The target was an archaeal beta-barrel assembly-enhancing protease.

Target sequence: MAMSTNETRGNEAFKKALRLLSSEGLNGAMMVVERELENNPESWEAWSAKADILYFQGKYETALQCCETALSQNPDNALTFNIKGNILYKLGRYKEAIECYDRAIELEPLLVRAWYNKKLASELQLKRSSPTVRYLSSRESRKSKR

Starting antibody Fv, numbered sequentially along each chain: VH: QVQLQESGPGLVKPSETLSLTCTVSGFSGSIYGWHWVRQAPGKGLEWLGVINSNGQALYNTPFTSRLTISVDTSKNQFSLKLSSVTAADTAVYYCARQTGTSFAHWGQGTLVTVSS VL: EIVLTQSPDFQSVTPKEKVTITCRASQSIYFDVHWYQQKPDQSPKLLIKHASTLVSGIPSRFSGSGSGTDFTLTINSLEAEDAATYYCQQSLIPQATFGQGTKLEIK

In silico complex, binder last:
């Protein structure tokens, strides 16, 4: 019956949100997650799912806050660190993204996605640090996009 | 603060199984990647594998048929078994804890000699 | 897969001199290199992480630099206690690999 309190409450909402992303879109998935959070505001799984949905919606600052909430409730969750890294990557904060991916890897050394995401962020960090890219970025800093 | 200590027999006969345990102390909470690294006398460091606390492991390719790493989270221990050993397996064996992607914490190492 | 080649294999050095050790990767590892010091009969000690970040408690005479395929560990004013073997390690992929080591001895 209650096989795992964590799996029963937050995990079910998380699984349902994932299913809805493919069939109902981000707004439908958000409705499910928001309902779960009204009933169980301590579900780090639901906060993590909300962060992921907000990330796909491009609402990066709000997504980051949801990651911090999820991590305040379970600081050892590799998935949430990976999502936080993704958000920071989209914000162009590559060094911080790498730190988050490293934390995800520390917790789950076999989380293939975190290794891949770290490689992408590291590549962009390297390009930003090269003399040519630094020159171009300095000239474009007033409009920065990428 | 975090301390790792290897233990196990220092002498193993050829063709037998080398068995070591790493005991972790000063650790409070998080589950991390736990690694085995060895160093043959006069040689460099050789990574053997990693296990996380949920029992998922990855082994260095030459060892995939002989190496098993396991974890007992209730005892804060993880173990190494290397089967069918030869003299080439004589080395100091270290356990190490991953921090980020580096090895910030190492055991003191234990020499295992493979000899008749 | 990812081979790290250190240079030199061995170096005899004079105290207070600047010492440079290099690590070259067989492919770009971006910033994913760490440096360790190992004294005789001791376990390795992490000095530098992510190419250039000095670990807390390590003397400031140690520094790291480089990116991509070429990395350098520098000891800016060698002390006798720095006689040791130094290793680089890549962390681009889960299968960690180490360079072959660079042994420093005091002249």
């Amino acid at each position: 019956m209650a096989m795992s309190t964590n799996e029963t409450r937050g995990n079910e909402a998380f699984k349902k949100a994932l299913r809805l992303l493919s069939s109902e879109g981000l707004n439908g998935a958000m409705m499910v997650v928001e309902r779960e959070l009204e009933n169980n505001p301590e579900s780090w799984e639901a906060w993590s799912a909300k962060a992921d949905i907000l990330y796909f919606q491009g609402k990066y600052e709000t997504a980051l806050q949801c990651c911090e909430t999820a991590l305040s409730q379970n600081p050892d969750n590799a998935l949430t660190f990976n999502i936080k890294g993704n958000i920071l990557y989209k914000l162009g904060r590559y060094k911080e993204a790498i730190e988050c991916y490293d934390r995800a890897i520390e917790l789950e050394p076999l989380l293939v996605r975190a290794w891949y995401n770290k490689k992408l962020a590291s590549e962009l960090q390297l390009k930003r640090s090269s003399p040519t890219v630094r020159y171009l970025s300095s000239r474009e800093s007033r409009k920065s996009k990428r | 603060q975090v301390q790792l200590q290897e233990s196990g027999p220092g002498l193993v006969k050829p063709s037998e199984t080398l068995s070591l345990t790493c005991t972790v102390s000063g650790f409070s909470g998080s589950i991390y990647g736990w690694h085995w690294v060895r160093q043959a006398p006069g040689k460099g460091l050789e990574w053997l594998g990693v296990i996380n606390s949920n029992g998922q492991a990855l082994y260095n390719t030459p060892f995939t048929s002989r190496l098993t790493i396991s974890v007992d989270t209730s005892k804060n221990q993880f173990s190494l078994k290397l089967s069918s050993v030869t003299a080439a397996d004589t080395a100091v064996y270290y356990c190490a804890r991953q921090t980020g992607t580096s090895f910030a914490h190492w055991g003191q190492g234990t020499l295992v000699t493979v000899s008749s | 897969e990812i081979v790290l080649t250190q240079s030199p294999d061995f170096q005899s050095v004079t105290p207070k001199e600047k010492v440079t050790i290099t690590c070259r990767a067989s492919q770009s590892i971006y910033f994913d290199v760490h440096w360790y010091q190992q004294k005789p009969d001791q376990s390795p000690k992490l000095l530098i992480k992510h190419a250039s970040t000095l670990v807390s408690g390590i003397p400031s005479r140690f520094s790291g630099s480089g990116s991509g395929t070429d990395f350098t560990l520098t000891i800016n004013s060698l002390e006798a206690e720095d006689a040791a073997t130094y290793y680089c390690q890549q962390s681009l992929i889960p299968q960690a690999t180490f360079g072959q080591g660079t042994k420093l001895e005091i002249k």

All structures and outcomes described here were predicted by computation, and none was measured.

## Round 1

Three heavy-chain replacements, glycine 29 to asparagine, alanine 57 to lysine and threonine 101 to lysine, sharply decreased predicted affinity. In the starting design, which remained the parent, heavy-chain Thr101 lay against target Ile105 and Trp115 and hydrogen-bonded to Lys118. The other two positions contributed little contact. The variant could not be placed reliably, but a long, positive side chain beside target Lys118 was a plausible liability.

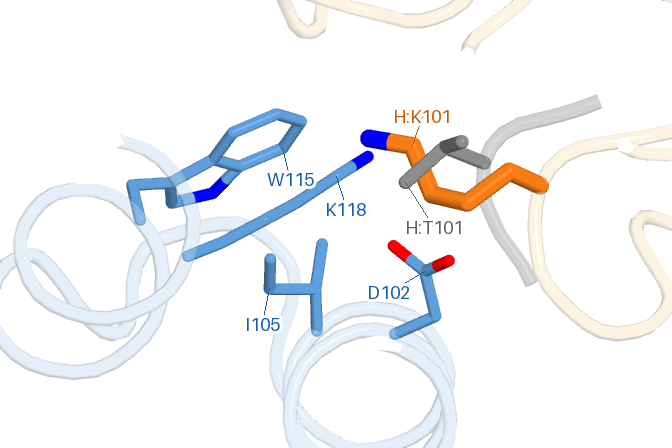
Heavy-chain threonine 101 (gray) to lysine (orange), with target Asp102, Ile105, Trp115 and Lys118 in blue. The close-ups each come from a single predicted structure, whose polar contacts are dashed; only those that persist from model to model count as bonds in the text.

## Round 2

Heavy-chain glycine 33 to leucine and arginine 97 to lysine were combined with light-chain serine 91 to asparagine, and computed binding went down steeply. All three original residues had only grazed the target, the heavy-chain pair near its Glu106 and the serine near its Trp115 and Lys118. No dependable complex emerged. Lightly contacting positions may still have little spare room, so leucine or asparagine could have caused crowding.

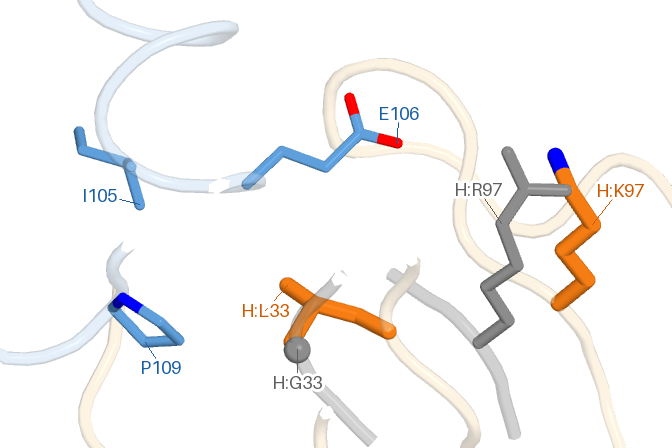
Heavy-chain glycine 33 to leucine and arginine 97 to lysine, with target Ile105, Glu106 and Pro109.

## Round 3

With heavy-chain serine 30 to lysine and tyrosine 32 to leucine, plus light-chain aspartate 32 to tyrosine, the modelled interface deteriorated. In the parent, the serine hydrogen-bonded to target Asp76, the tyrosine rested on Glu106 and the aspartate formed a salt bridge with Lys118. Disturbing several contacts at once probably accounted for the decline, although the new binding geometry was uncertain.

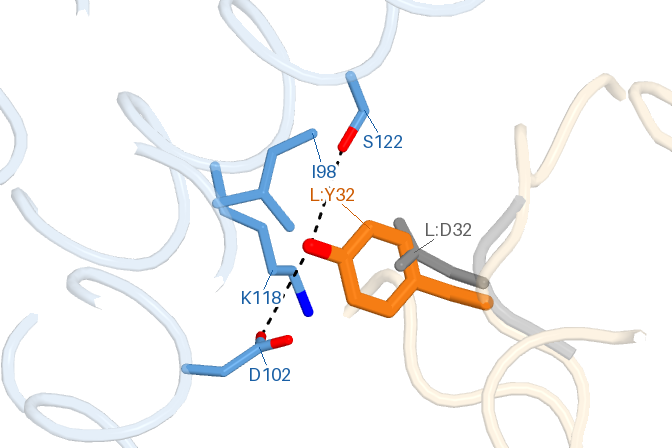
Light-chain aspartate 32 to tyrosine, with target Asp102, Lys118 and Ser122.

## Round 4

Heavy-chain asparagine 52 to threonine and threonine 99 to serine, together with light-chain tyrosine 30 to phenylalanine, increased predicted affinity. This variant became the parent.

Heavy-chain Asn52 had merely brushed target Pro109, whereas Thr52 packed against both Pro109 and Leu110. Threonine's methyl group probably suited this nonpolar loop better than an amide did. Heavy-chain Ser99 stayed marginal, and light-chain Phe30 kept the tyrosine's contacts with target Lys119, Ser122, Glu123 and Leu126. The contacts thus pointed to Thr52, though it was not tested alone.

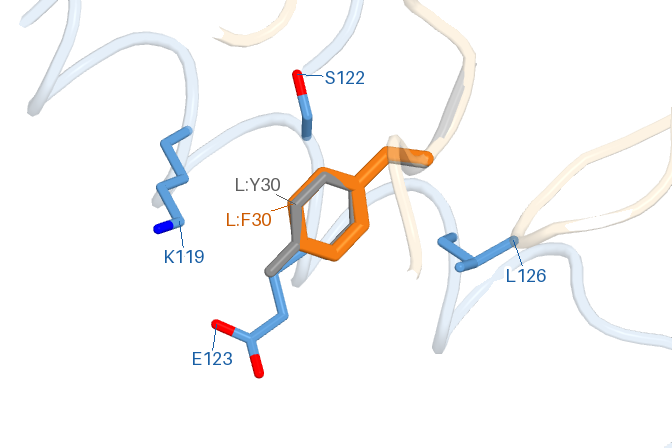
Light-chain tyrosine 30 to phenylalanine, with target Lys119, Ser122, Glu123 and Leu126.

## Round 5

Changing heavy-chain serine 30 to lysine and alanine 104 to serine left computed binding essentially unchanged, and the parent was kept. Lys30 gave up the hydrogen bond to target Asp76, while heavy-chain position 104 made no lasting contact in either form. That hydrogen bond therefore appeared dispensable.

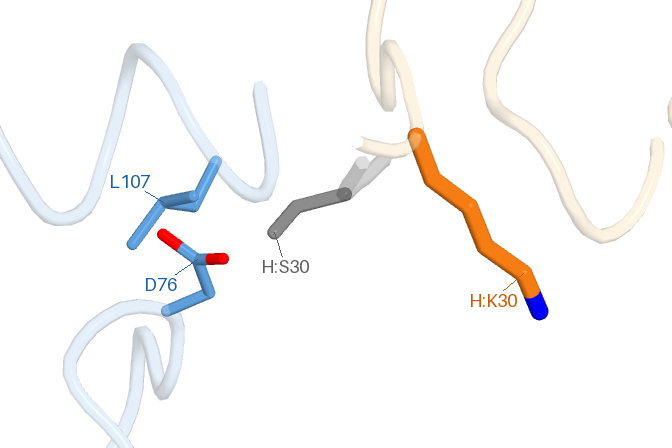
Heavy-chain serine 30 to lysine, with target Asp76 and Leu107.

## Round 6

Heavy-chain glutamine 56 to glutamate was tried with light-chain aspartate 32 to histidine and isoleucine 93 to glycine. Predicted affinity decreased. The histidine packed against target Lys118 and Ser122 and hydrogen-bonded to the latter, but the salt bridge disappeared, and heavy-chain Thr101 lost its packing with target Ile105. The other two sites remained peripheral. A bulky ring may have been a poorer partner for the lysine's charged tip than an oxygen-bearing side chain.

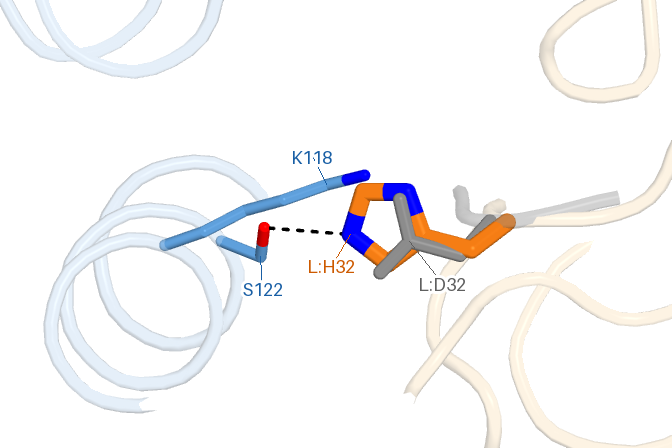
Light-chain aspartate 32 to histidine, with target Lys118 and Ser122.

## Round 7

After light-chain phenylalanine 30 to proline, aspartate 32 to tyrosine and serine 91 to valine, the modelled interface deteriorated severely. The parent's phenylalanine had covered the target helix from Lys119 to Leu126, its aspartate had paired with target Lys118, and its serine had made only slight contact. No credible arrangement was found, but proline could hardly cover the same surface, and tyrosine may have been too large at position 32.

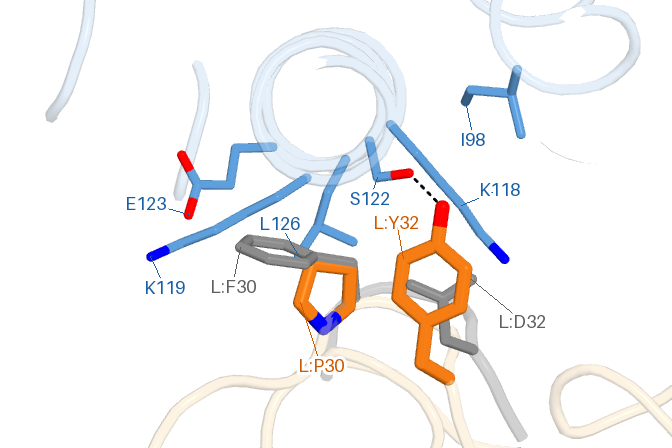
Light-chain phenylalanine 30 to proline and aspartate 32 to tyrosine, with target Lys118, Lys119, Ser122 and Leu126.

## Round 8

Heavy-chain glycine 100 to proline and light-chain serine 91 to glycine left predicted affinity about level, so neither was adopted. The proline packed against target Asp102 and Glu106, and heavy-chain Ile31 reached target Leu107. However, heavy-chain Tyr32 lost its packing with that leucine, and heavy-chain Thr101 lost both its packing with target Ile105 and its hydrogen bond to Lys118. Light-chain position 91 stayed marginal. Gains and losses apparently cancelled.

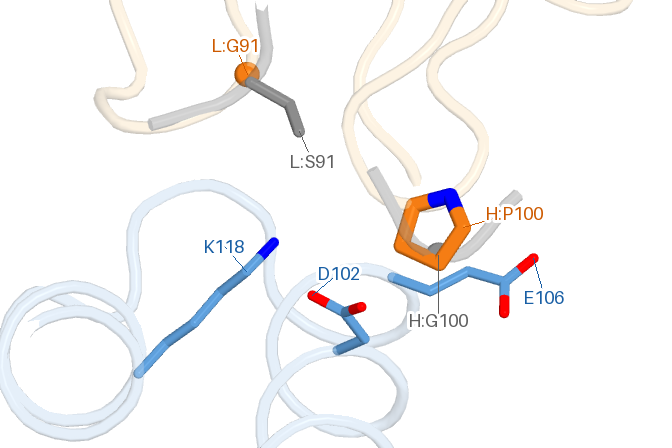
Heavy-chain glycine 100 to proline and light-chain serine 91 to glycine, with target Asp102, Glu106 and Lys118.

## Round 9

Heavy-chain serine 99 to tyrosine accompanied light-chain histidine 50 to leucine and proline 94 to tryptophan, and computed binding went far down. The proline had sat against target Trp115, while the other two residues had scarcely reached the target. Two large new rings may have prevented a close approach, though the predicted complex was too uncertain to show this.

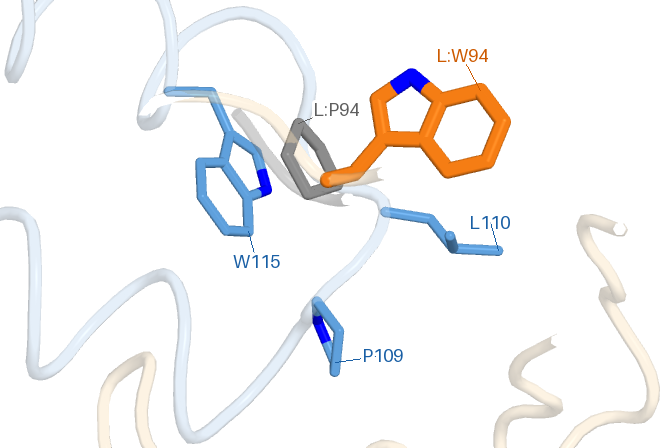
Light-chain proline 94 to tryptophan, with target Pro109, Leu110 and Trp115.

## Round 10

Heavy-chain leucine 58 to arginine and light-chain phenylalanine 31 to leucine greatly decreased predicted affinity. In the parent, Leu58 met target Leu110, and Phe31 lay across target Gln125 and Leu126. The variant had no well-defined placement. Putting a charge into one hydrophobic contact while shrinking another offered a likely explanation.

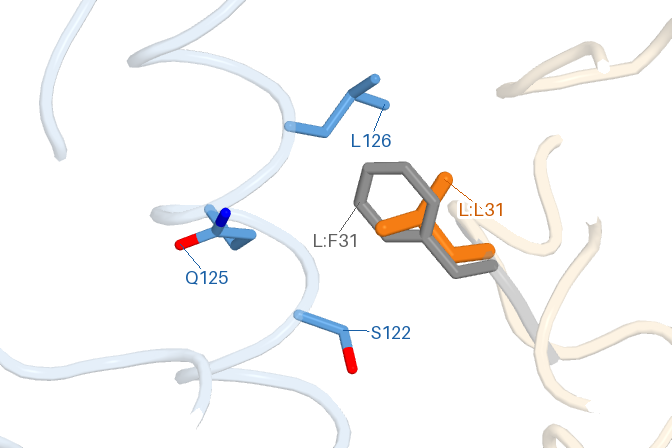
Light-chain phenylalanine 31 to leucine, with target Ser122, Gln125 and Leu126.

## Round 11

The heavy-chain replacements tyrosine 32 to arginine and threonine 101 to asparagine made the modelled interface deteriorate. The tyrosine had packed against target Glu106 and Leu107, whereas the arginine approached target Arg103, where like charges would repel. The asparagine kept contact with target Trp115 and hydrogen-bonded to Asp102, but gave up Ile105 and Lys118. A new contact between heavy-chain Ile31 and target Glu108 evidently did not compensate.

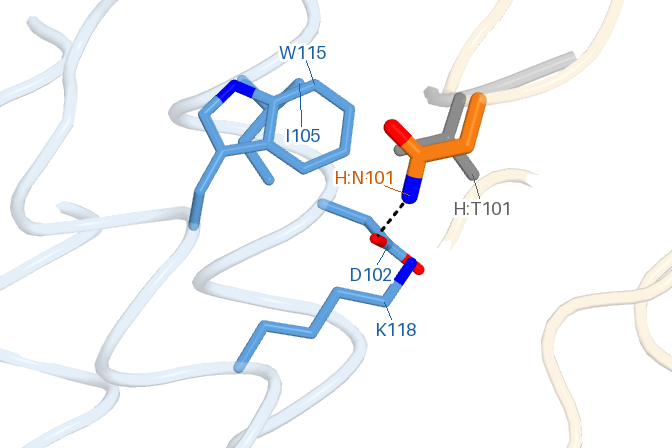
Heavy-chain threonine 101 to asparagine, with target Asp102, Ile105, Trp115 and Lys118.

## Round 12

With light-chain aspartate 32 to asparagine and serine 91 to glycine, computed binding went up, and both replacements passed into the parent.

Asn32 exchanged the salt bridge for hydrogen bonds to target Lys118 and Ser122, and the Gly91 backbone also bonded to Lys118, although light-chain Phe30 lost its packing with target Lys119. A neutral amide is easier to remove from water than a carboxylate, which may have favored this network. The glycine had brought no net gain in round 8, but it had a different companion there, so the credit could not be divided.

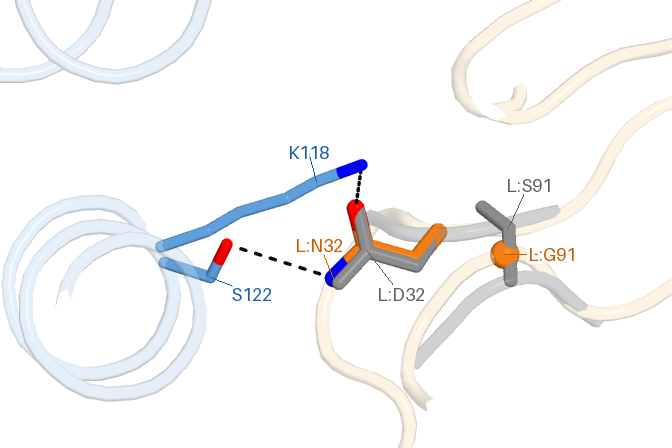
Light-chain aspartate 32 to asparagine and serine 91 to glycine, with target Lys118 and Ser122.

## Round 13

Heavy-chain serine 99 to arginine was combined with light-chain leucine 92 to phenylalanine and proline 94 to aspartate. Predicted affinity decreased markedly. The serine had just touched target Glu106, the leucine had leaned on Lys119 and the proline on Trp115. The new contacts could not be established, but a carboxylate seemed a poor substitute for proline against an aromatic ring, and the other replacements added bulk.

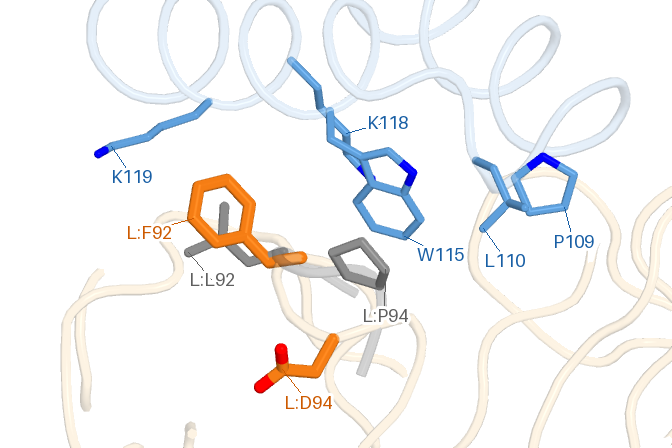
Light-chain leucine 92 to phenylalanine and proline 94 to aspartate, with target Trp115, Lys118 and Lys119.

## Round 14

Following heavy-chain glycine 29 to isoleucine, glutamine 56 to glutamate and glutamine 98 to glycine, the modelled interface improved. All three were carried forward.

Ile29 made no steady contact, Glu56 now packed against target Leu110, and Gly98 gave up the glutamine's packing with target Pro109. Elsewhere, heavy-chain Val50 met that proline, heavy-chain Tyr32 formed a backbone-to-backbone hydrogen bond with target Leu107, and light-chain His50 replaced Gly91 as a partner for target Lys118. Removing the side chain at position 98 may have let the surfaces settle together, although no variant isolated this effect.

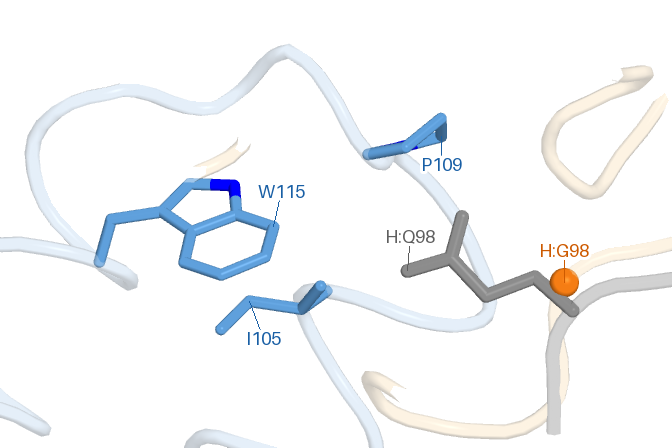
Heavy-chain glutamine 98 to glycine, with target Ile105, Pro109 and Trp115.

## Round 15

Light-chain phenylalanine 30 to tyrosine, glycine 91 to glutamate and proline 94 to valine sent computed binding down sharply. Tyr30 and Val94 preserved their predecessors' contacts. Glu91 packed against target Trp115 and formed a salt bridge with Lys118, but also came near the negative Asp102.

Heavy-chain Arg97 and Gly100 lost their salt bridge and backbone hydrogen bond to target Glu106, and heavy-chain Val50 left target Pro109. Charge repulsion and these losses probably outweighed the gains, which included new contacts from heavy-chain Ile31 and Ser99.

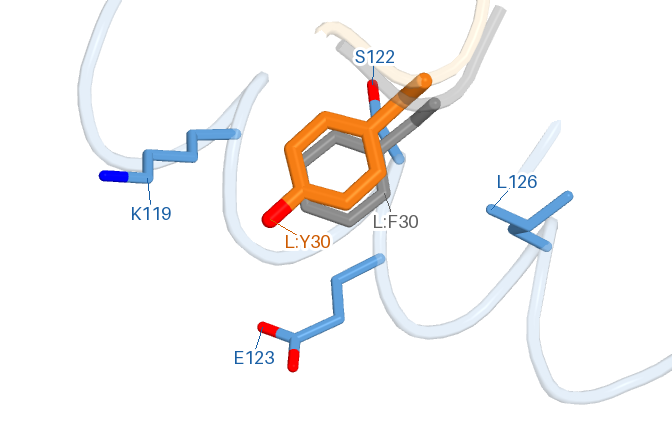
Light-chain phenylalanine 30 to tyrosine, with target Lys119, Ser122, Glu123 and Leu126.

## Round 16

Heavy-chain tyrosine 32 to tryptophan and arginine 97 to glutamate, with light-chain phenylalanine 30 to tryptophan, decreased predicted affinity by a wide margin. The arginine had formed a salt bridge with target Glu106, so reversing its charge plausibly turned attraction into repulsion. Both original rings had already packed against the target, and without a trustworthy complex the effect of enlarging them was unclear.

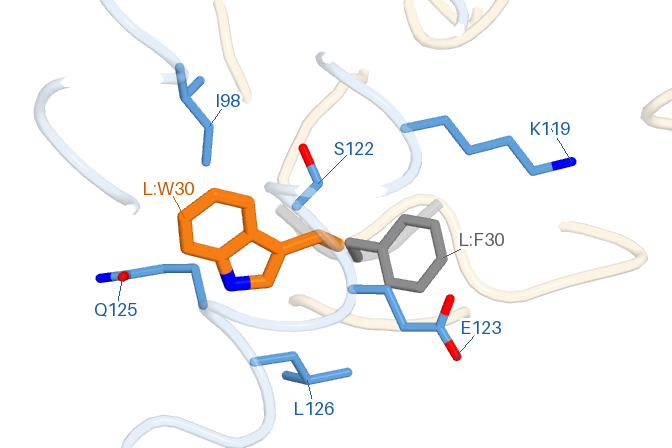
Light-chain phenylalanine 30 to tryptophan, with target Ser122, Glu123 and Leu126.

## Round 17

Heavy-chain glycine 33 to arginine was paired with light-chain phenylalanine 30 to serine, and the modelled interface deteriorated greatly. The glycine had lain at the edge of target Glu106 and Pro109, and the phenylalanine had covered Ser122, Glu123 and Leu126. No reliable binding mode remained, perhaps because one site was overfilled and the other left bare.

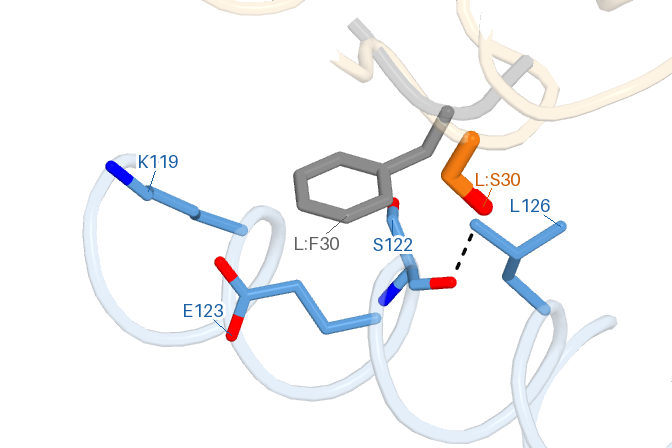
Light-chain phenylalanine 30 to serine, with target Ser122, Glu123 and Leu126.

## What the predictions favored

The best design came from round 14, with predicted affinity far above that of the start and a moderately confident modelled interface. It carried heavy-chain Ile29, Thr52, Glu56, Gly98 and Ser99, and light-chain Phe30, Asn32 and Gly91.

Final sequence: VH: QVQLQESGPGLVKPSETLSLTCTVSGFSISIYGWHWVRQAPGKGLEWLGVITSNGEALYNTPFTSRLTISVDTSKNQFSLKLSSVTAADTAVYYCARGSGTSFAHWGQGTLVTVSS VL: EIVLTQSPDFQSVTPKEKVTITCRASQSIFFNVHWYQQKPDQSPKLLIKHASTLVSGIPSRFSGSGSGTDFTLTINSLEAEDAATYYCQQGLIPQATFGQGTKLEIK

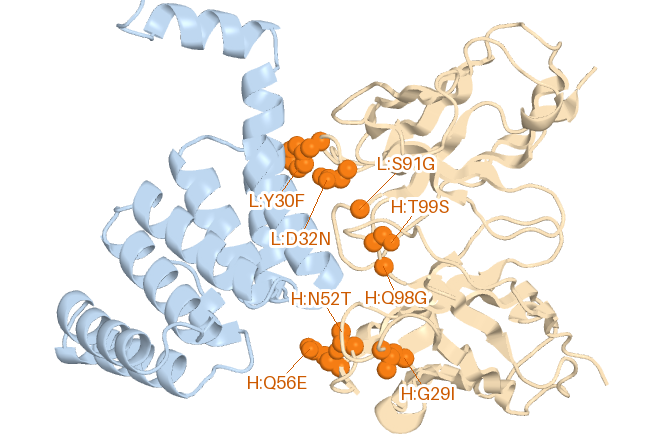
The final complex, with the target in pale blue, the binder in pale orange and side chains differing from the start as orange spheres.

Because replacements came in groups, preferences at single positions were inferences. Along the target helix from Trp115 to Leu126, the predictions favored nonpolar cover from light-chain Phe30, Phe31, Leu92 and Pro94. At target Pro109 and Leu110, they favored aliphatic packing from heavy-chain Val50, Thr52 and Leu58, with the aromatic heavy-chain Tyr32 against nearby target Glu106 and Leu107.

Target Lys118 was best served by hydrogen-bonding partners, namely light-chain Asn32 and His50 and heavy-chain Thr101, and did not require a salt bridge. Target Glu106 was matched by the positive heavy-chain Arg97 and the Gly100 backbone.

The predictions also favored small residues at heavy-chain positions 33, 98 and 99 and light-chain position 91. They disfavored designs that added bulk at heavy-chain 33 or 99 or light-chain 91, removed the rings at light-chain 30 or 31, or placed like charges near target Asp102, Arg103, Glu106 or Lys118.